Engineer: The target is a type II toxin-antitoxin system HicB family antitoxin from Betaproteobacteria.

Target sequence: MVTFMAFVRRQADGSCTVEFPDLPGCVAVAAHPEHAGALAGDELARYLAALTQFGEPIPKPSSNAQLAHDPRRGNAELVAFGIDPRLLGLAHALTYHTL

Starting antibody Fv: VH: EVQLQQSGAELVKPGASVKLSCTASGFTFTSYVIHWVKQRPEQGLEWIGRIFLPVRKAKYDPKFQGKATITADTSSNTAYLQLSSLTSEDTAVYYCARGWSLQYWGQGTTLTVSS VL: DIVLTQSQKFMSTSVGDRVSVTCKASQNVGSYLAWYQQKPGQSPKALIYSAKYQQSGVPDRFTGSGSGTDFTLTISNVQSEDLAEYFCQQDYSTPYTFGGGTKLEIK

Folding the sequences together gives this model.
Amino acid sequence: MVTFMAFVRRQADGSCTVEFPDLPGCVAVAAHPEHAGALAGDELARYLAALTQFGEPIPKPSSNAQLAHDPRRGNAELVAFGIDPRLLGLAHALTYHTL
Amino acid sequence: EVQLQQSGAELVKPGASVKLSCTASGFTFTSYVIHWVKQRPEQGLEWIGRIFLPVRKAKYDPKFQGKATITADTSSNTAYLQLSSLTSEDTAVYYCARGWSLQYWGQGTTLTVSS
Amino acid sequence: DIVLTQSQKFMSTSVGDRVSVTCKASQNVGSYLAWYQQKPGQSPKALIYSAKYQQSGVPDRFTGSGSGTDFTLTISNVQSEDLAEYFCQQDYSTPYTFGGGTKLEIK
Repeated sequence: MVTFMAFVRRQADGSCTVEFPDLPGCVAVAAHPEHAGALAGDELARYLAALTQFGEPIPKPSSNAQLAHDPRRGNAELVAFGIDPRLLGLAHALTYHTL
Repeated sequence: EVQLQQSGAELVKPGASVKLSCTASGFTFTSYVIHWVKQRPEQGLEWIGRIFLPVRKAKYDPKFQGKATITADTSSNTAYLQLSSLTSEDTAVYYCARGWSLQYWGQGTTLTVSS
Repeated sequence: DIVLTQSQKFMSTSVGDRVSVTCKASQNVGSYLAWYQQKPGQSPKALIYSAKYQQSGVPDRFTGSGSGTDFTLTISNVQSEDLAEYFCQQDYSTPYTFGGGTKLEIK
């Protein structure tokens, strides 16, 4: 199990954004906040699968403690997302192998 | 907000090459993937490929391999689609889109290939 | 390549009605299906991603359902501005592919 922390923010229009500080550009936007967890999980899985597809190393996740004081956090809620490394291929194909 | 501004219409001769651009703003709130899509009235929407910006590597529909080249310049937040050896079949509107599920679309660039 | 079939090329409805646009995939795509609206002379606009999640700014009357091979975009309380063509698209595996579209006419 690999865990990435995310910054979760409510926007003025009622939507919710989830941003992974260790994964530049890994962002999910949920029109309804109750969907934010599932959508962010999907985005995380797709991002990591793409790194694997191109043979790129997965960044080492920052800890909760490191990110709690990160200036980029602002007023964001800090939420943990776990992903099973064996499932990293699901966003691309059923036959994709984790490595 | 997220905006994708595409380059202006192009009129080119058969056999030439063209490079279309797509400049993103609001970048920090979207995923690092840019897609290119071709639209013709009778053939509908066709996915050309995508570039995964963190590593600047592209993946293509095999039908566009050799025809299309997707690149990016992260310093200017701009993705490019180059089309080579143009024929009348390349006459279309070309869109860029951001996000794994193509959540944000540019306004489109009309390419006309004519003698 | 995964083929997406929208069996209804044209549909006609009235303001206030409920309409459903269907999309059938040639193989299991899980929940990796999106819906787009394209009004005449405009670029596509994302409505639904991951089969059922609304894009921000999309009215609640647009809902998506289904998984695997059978997917539905439902428009409840249809409005005159919903006159458009609707496309499904799979992002399960490359090459990503689109349905042929369904043109919705409002009486």

Analyst: Every structure and binding effect here is a computational judgment of a modelled interface, with nothing measured.

Engineer: Numbering each chain sequentially, what does HC F52Y + LC Y53F do? HC F52 packs against target Y47, A50, L51 and F54, and LC Y53 against target H35 and L39.

Analyst: Predicted binding is sharply reduced, and no reliable pose emerges. The added hydroxyl may suit the hydrophobic patch around HC 52 poorly, though the hydroxyl removed from LC 53 could also matter. The starting design remains the running best.

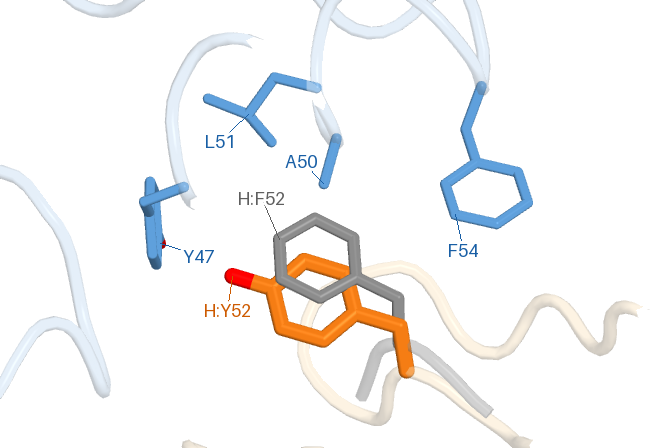
HC F52Y beside target Y47, A50, L51 and F54, with the old side chain gray, the new one orange and target residues blue. Here and below, any dashes link polar atoms that lie close in one sampled model; some don't hold up in repeat predictions, and the text doesn't count them.

Engineer: What about LC Y49F? This framework tyrosine rests on target L39 and hydrogen-bonds to the backbone of target V29.

Analyst: It ranks better and becomes the running best. The phenylalanine keeps the L39 contact without the hydrogen bond, while LC Y92 gains one to target H92. The ring's packing apparently matters more than its hydroxyl.

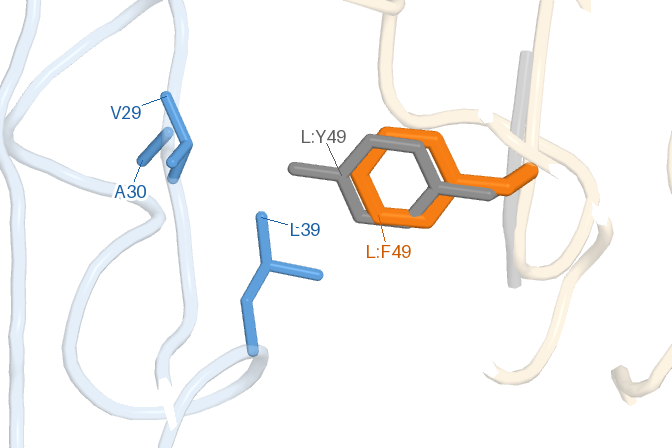
LC Y49F with target V29, A30 and L39.

Engineer: Next is HC Y32K + LC Y96K. HC Y32 lies against target P24 and G25, and LC Y96 grazes target R46.

Analyst: Predicted binding is essentially unchanged, so neither is kept. HC K32 packs on target G25 with a backbone-to-backbone hydrogen bond, and HC F29 reaches target T17. However, LC K96 puts positive charge near target R46, and hydrogen bonds vanish from HC W100 to target E43 and from LC Y92 to target H92. Gains and losses may cancel.

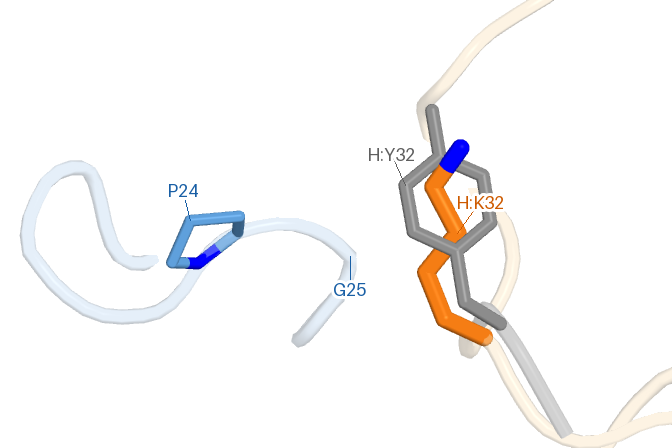
HC Y32K with target P24 and G25.

Engineer: And HC S31K + HC F52L? The serine hydrogen-bonds to target E43, and the phenylalanine sits against target Y47, A50, L51 and F54.

Analyst: The design ranks far worse and is dropped, with no dependable pose to inspect. Leucine may cover that patch less well than a ring, or lysine may fit badly where the small serine sits.

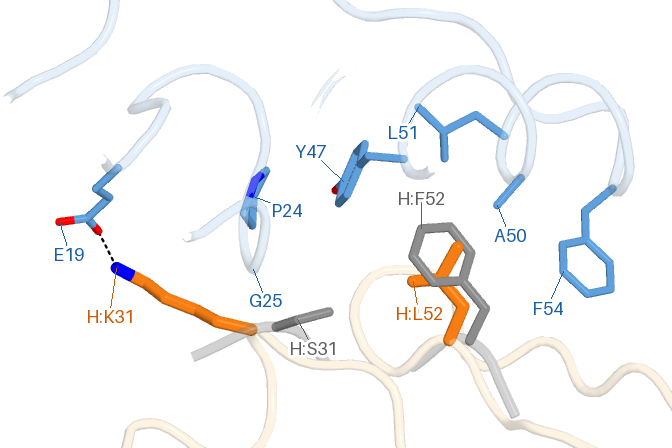
HC S31K + HC F52L with target E19, P24, G25, Y47, A50, L51 and F54.

Engineer: How does HC T30P + LC T94R fare? HC T30 only brushes target G25, and LC T94 has no consistent contact.

Analyst: The modelled interface improves, and both join the running best. HC P30 packs against target V27, LC R94 just reaches target Q53, and HC K59 settles onto target F54. Proline may steady its loop, but the two substitutions' contributions cannot be separated.

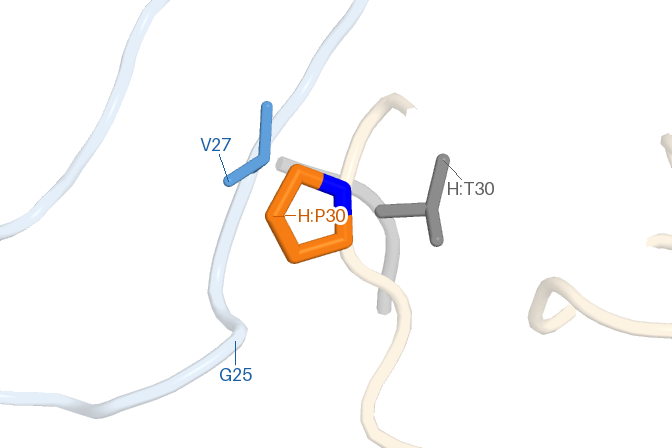
HC T30P with target G25 and V27.

Engineer: Then LC Y32R + LC P95H? The tyrosine packs against target R46 and H92, while the proline makes no lasting contact.

Analyst: The predicted effect is negative, so the running best stands. LC R32 forms a salt bridge with target D42 but sits near the positive target R46. LC D91 gains a backbone hydrogen bond with R46, and HC R50 loses its bond to target Q53. LC H95 stays off the target, though removing proline might disturb its loop.

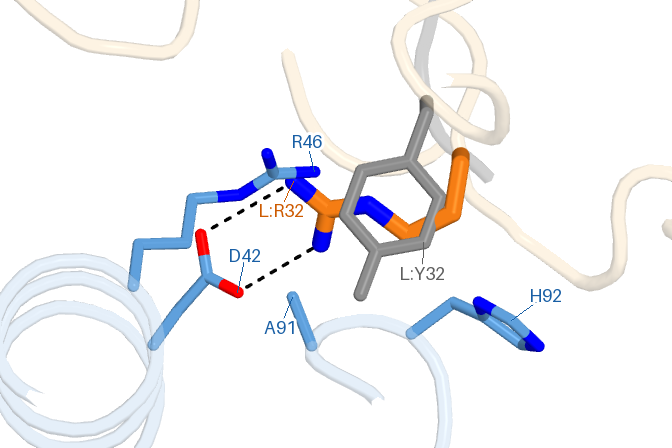
LC Y32R with target D42, R46, A91 and H92.

Engineer: What happens with LC Y53N alone? That ring lies on target H35 and L39.

Analyst: The modelled interface deteriorates badly, and the tyrosine stays. Asparagine holds no stable contact, and neighboring LC Q54 loses its hydrogen bond to target H32. A short polar side chain probably cannot replace the ring's packing against this helix.

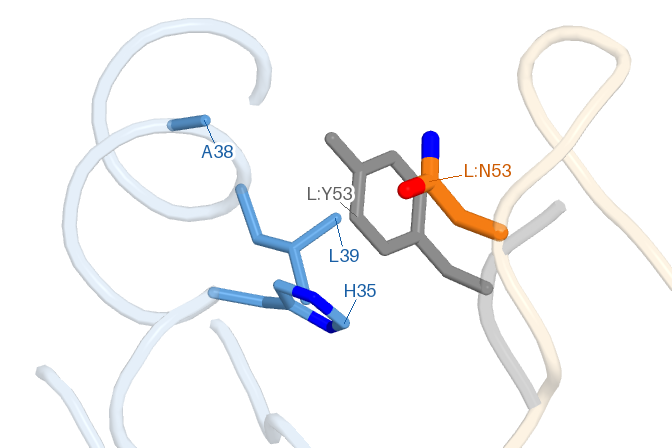
LC Y53N with target H35, A38 and L39.

Engineer: Consider HC S101G + LC Y32M. The serine lightly touches target R46, and the tyrosine leans on target R46 and H92.

Analyst: Predicted binding is greatly reduced, and the pair is discarded. No trustworthy pose forms, so contacts cannot explain it. Glycine might loosen CDR-H3, or methionine might pack poorly beside target R46.

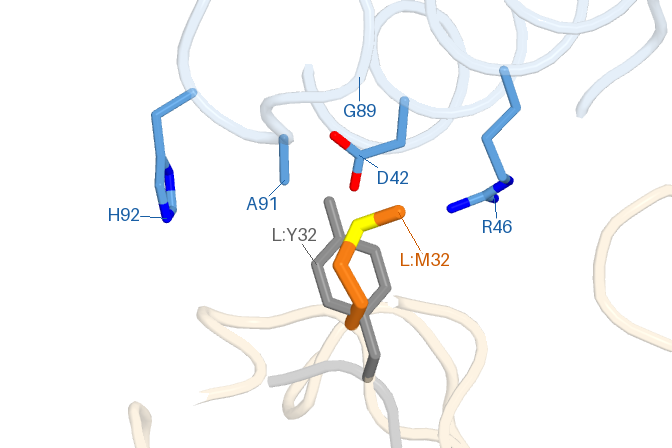
LC Y32M with target D42, R46, G89, A91 and H92.

Engineer: What if that serine, with its slight contact to target R46, changes alone, as HC S101V?

Analyst: It ranks worse, so serine is retained. Valine makes no persistent contact with the target. So small a lost contact explains little, but a small polar side chain may suit this spot beside an arginine.

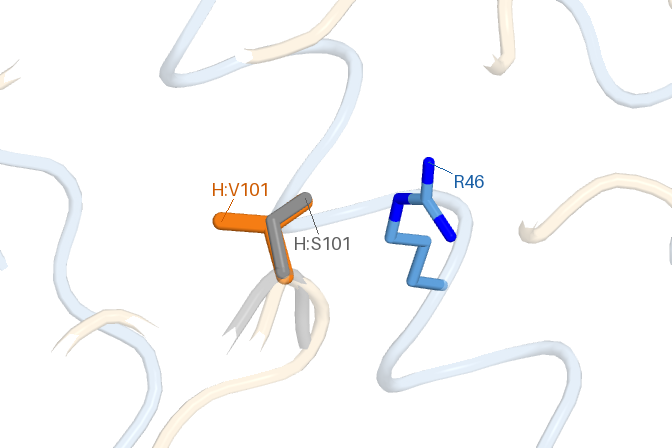
HC S101V with target R46.

Engineer: How about HC Y32V + LC Y32R? HC Y32 now packs on target G25, C26 and Y47 and hydrogen-bonds to target E43. LC Y32 contacts target R46 and H92.

Analyst: Predicted binding is improved, making this the running best. HC V32 keeps the G25 and Y47 contacts. LC R32 again bridges to target D42 near the like charge of R46, but here it also packs on R46 and H92. Since the same arginine ranks worse alongside LC P95H, its partner substitution seems to matter, and it cannot take sole credit.

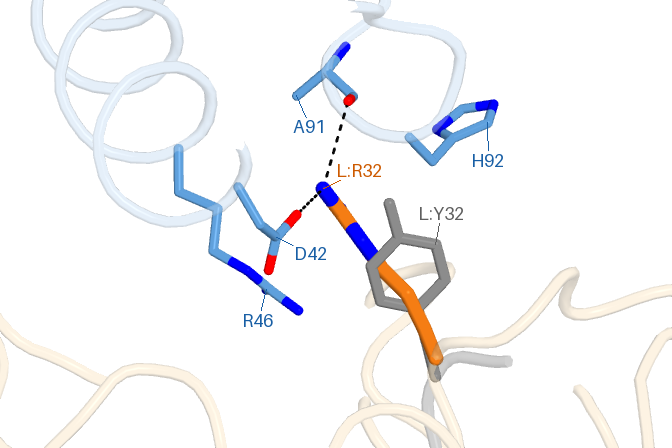
LC Y32R with target D42, R46, A91 and H92.

Engineer: From there, what of HC F52I + LC R32V? HC F52 covers target Y47, A50, L51 and F54. The arginine pairs with target D42 and packs on R46 and H92.

Analyst: The predicted effect is strongly negative, with no credible pose, and neither is adopted. Every design replacing HC F52 has collapsed this way, which suggests a close fit for phenylalanine, although each carries a second substitution.

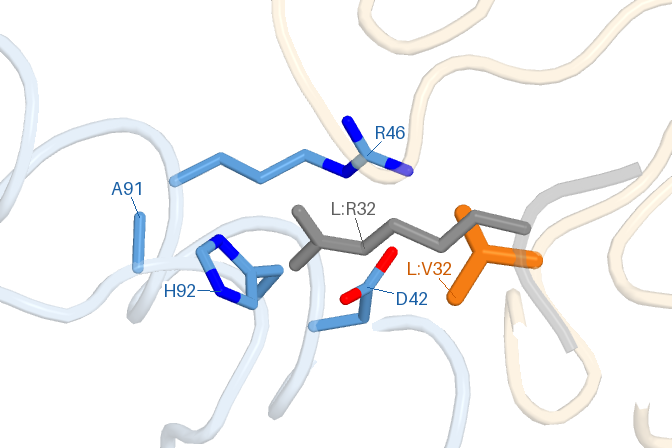
LC R32V laid onto the earlier design's pose, with target D42, R46, A91 and H92.

Engineer: And HC V32I + HC K57F? The valine touches target G25 and Y47. The lysine lies along target F54 and forms a salt bridge with target E56.

Analyst: This ranks much worse and is set aside. Both new side chains keep the packing partners, but the salt bridge disappears, as does the HC W100 hydrogen bond to target E43. Losing the charge pair is a plausible cause, though isoleucine's extra bulk could contribute.

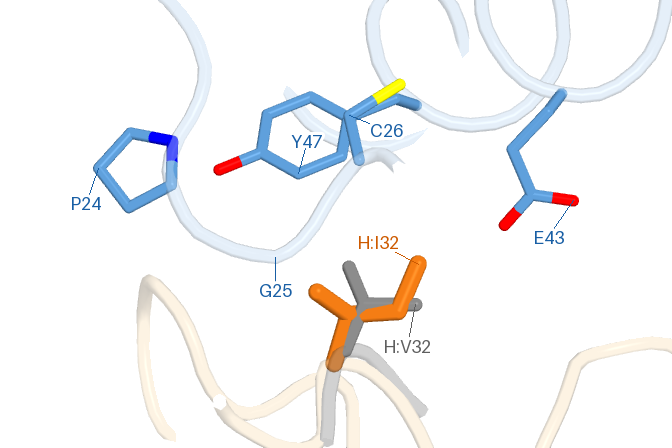
HC V32I with target P24, G25, C26, E43 and Y47.

Engineer: What comes of HC W100R + LC Y53W? HC W100 hydrogen-bonds to target E43 and packs on R46 and A50. LC Y53 rests on target H35 and L39.

Analyst: The modelled interface deteriorates severely, leaving no convincing pose, and the running best holds. Arginine could be repelled by target R46, and tryptophan could be too large at LC 53. Either might be responsible.

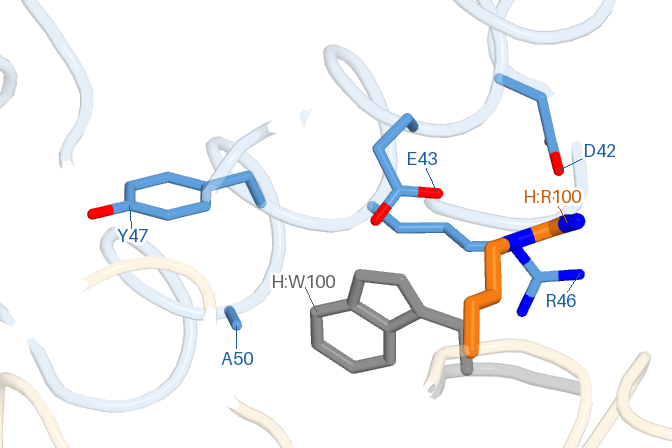
HC W100R laid onto the earlier design's pose, with target D42, E43, R46, Y47 and A50.

Engineer: Take LC R32Q + LC Y92R. The arginine bridges to target D42 and packs on target R46 and H92, while LC Y92 currently has no stable contact.

Analyst: Predicted binding stays about level, and the pair is not carried forward. LC Q32 only skims target R46, giving up the salt bridge along with the nearby like charge, and LC R92 hydrogen-bonds to target H92. These may offset each other, so the D42 bridge looks dispensable in this combination.

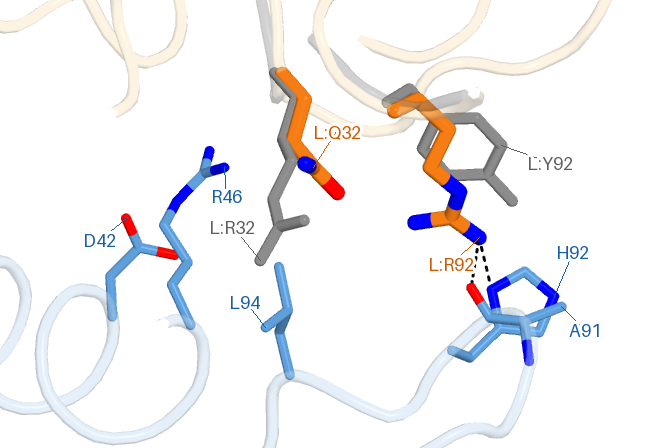
LC R32Q + LC Y92R with target D42, R46, A91, H92 and L94.

Engineer: And HC F29V + HC P30A? The phenylalanine packs on target E19 and V27, and the proline by now only grazes target G25.

Analyst: Predicted binding is reduced, so both original residues stay. HC V29 scarcely reaches target V29, and HC A30 still just brushes target G25. Valine is probably too short to cover those strand residues, and alanine may leave the loop more flexible.

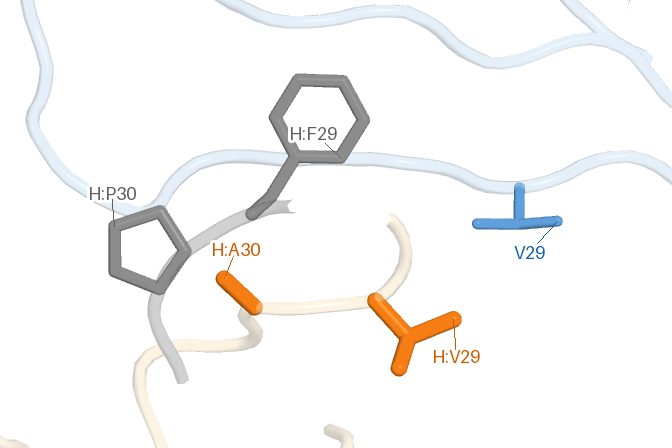
HC F29V + HC P30A near target V29, with the old binder laid onto the new pose.

Engineer: Which design is best overall?

Analyst: The one carrying HC T30P + HC Y32V + LC Y32R + LC Y49F + LC T94R. It ranks far better than the start, with a confidently modelled interface.

Final sequences: VH: EVQLQQSGAELVKPGASVKLSCTASGFTFPSVVIHWVKQRPEQGLEWIGRIFLPVRKAKYDPKFQGKATITADTSSNTAYLQLSSLTSEDTAVYYCARGWSLQYWGQGTTLTVSS VL: DIVLTQSQKFMSTSVGDRVSVTCKASQNVGSRLAWYQQKPGQSPKALIFSAKYQQSGVPDRFTGSGSGTDFTLTISNVQSEDLAEYFCQQDYSRPYTFGGGTKLEIK

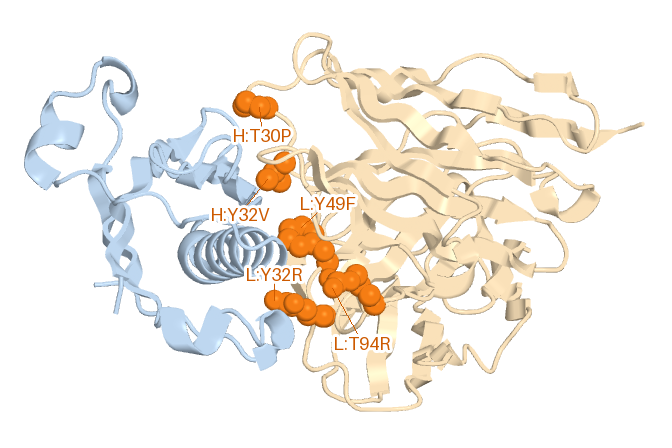
The whole final complex, with the target pale blue, the binder pale orange and side chains that differ from the start as orange spheres.

Engineer: What does this target want from a binder?

Analyst: The predictions favor aromatic packing on its helices: HC F52 on target Y47, A50, L51 and F54, HC W100 on target R46 and A50, and LC F49 and LC Y53 around target L39. The LC positions have single-substitution evidence, while the HC ones are inferred from paired changes. HC F29 adds a ring against target E19 and V27, and the compact HC V32 suffices at target G25.

Around that packing, the model pairs charges: HC K57 with target E56, LC D91 with target R46 and, more replaceably, LC R32 with target D42. Hydrogen bonds join HC W100 to target E43, HC R50 to target Q53 and LC Q54 to target H32.

The predictions argue against a short polar residue at LC 53, valine or possibly glycine in place of HC S101 and, less directly, replacing HC F52, HC W100 or HC K57. Positive charge near target R46 appears tolerable when other contacts offset it.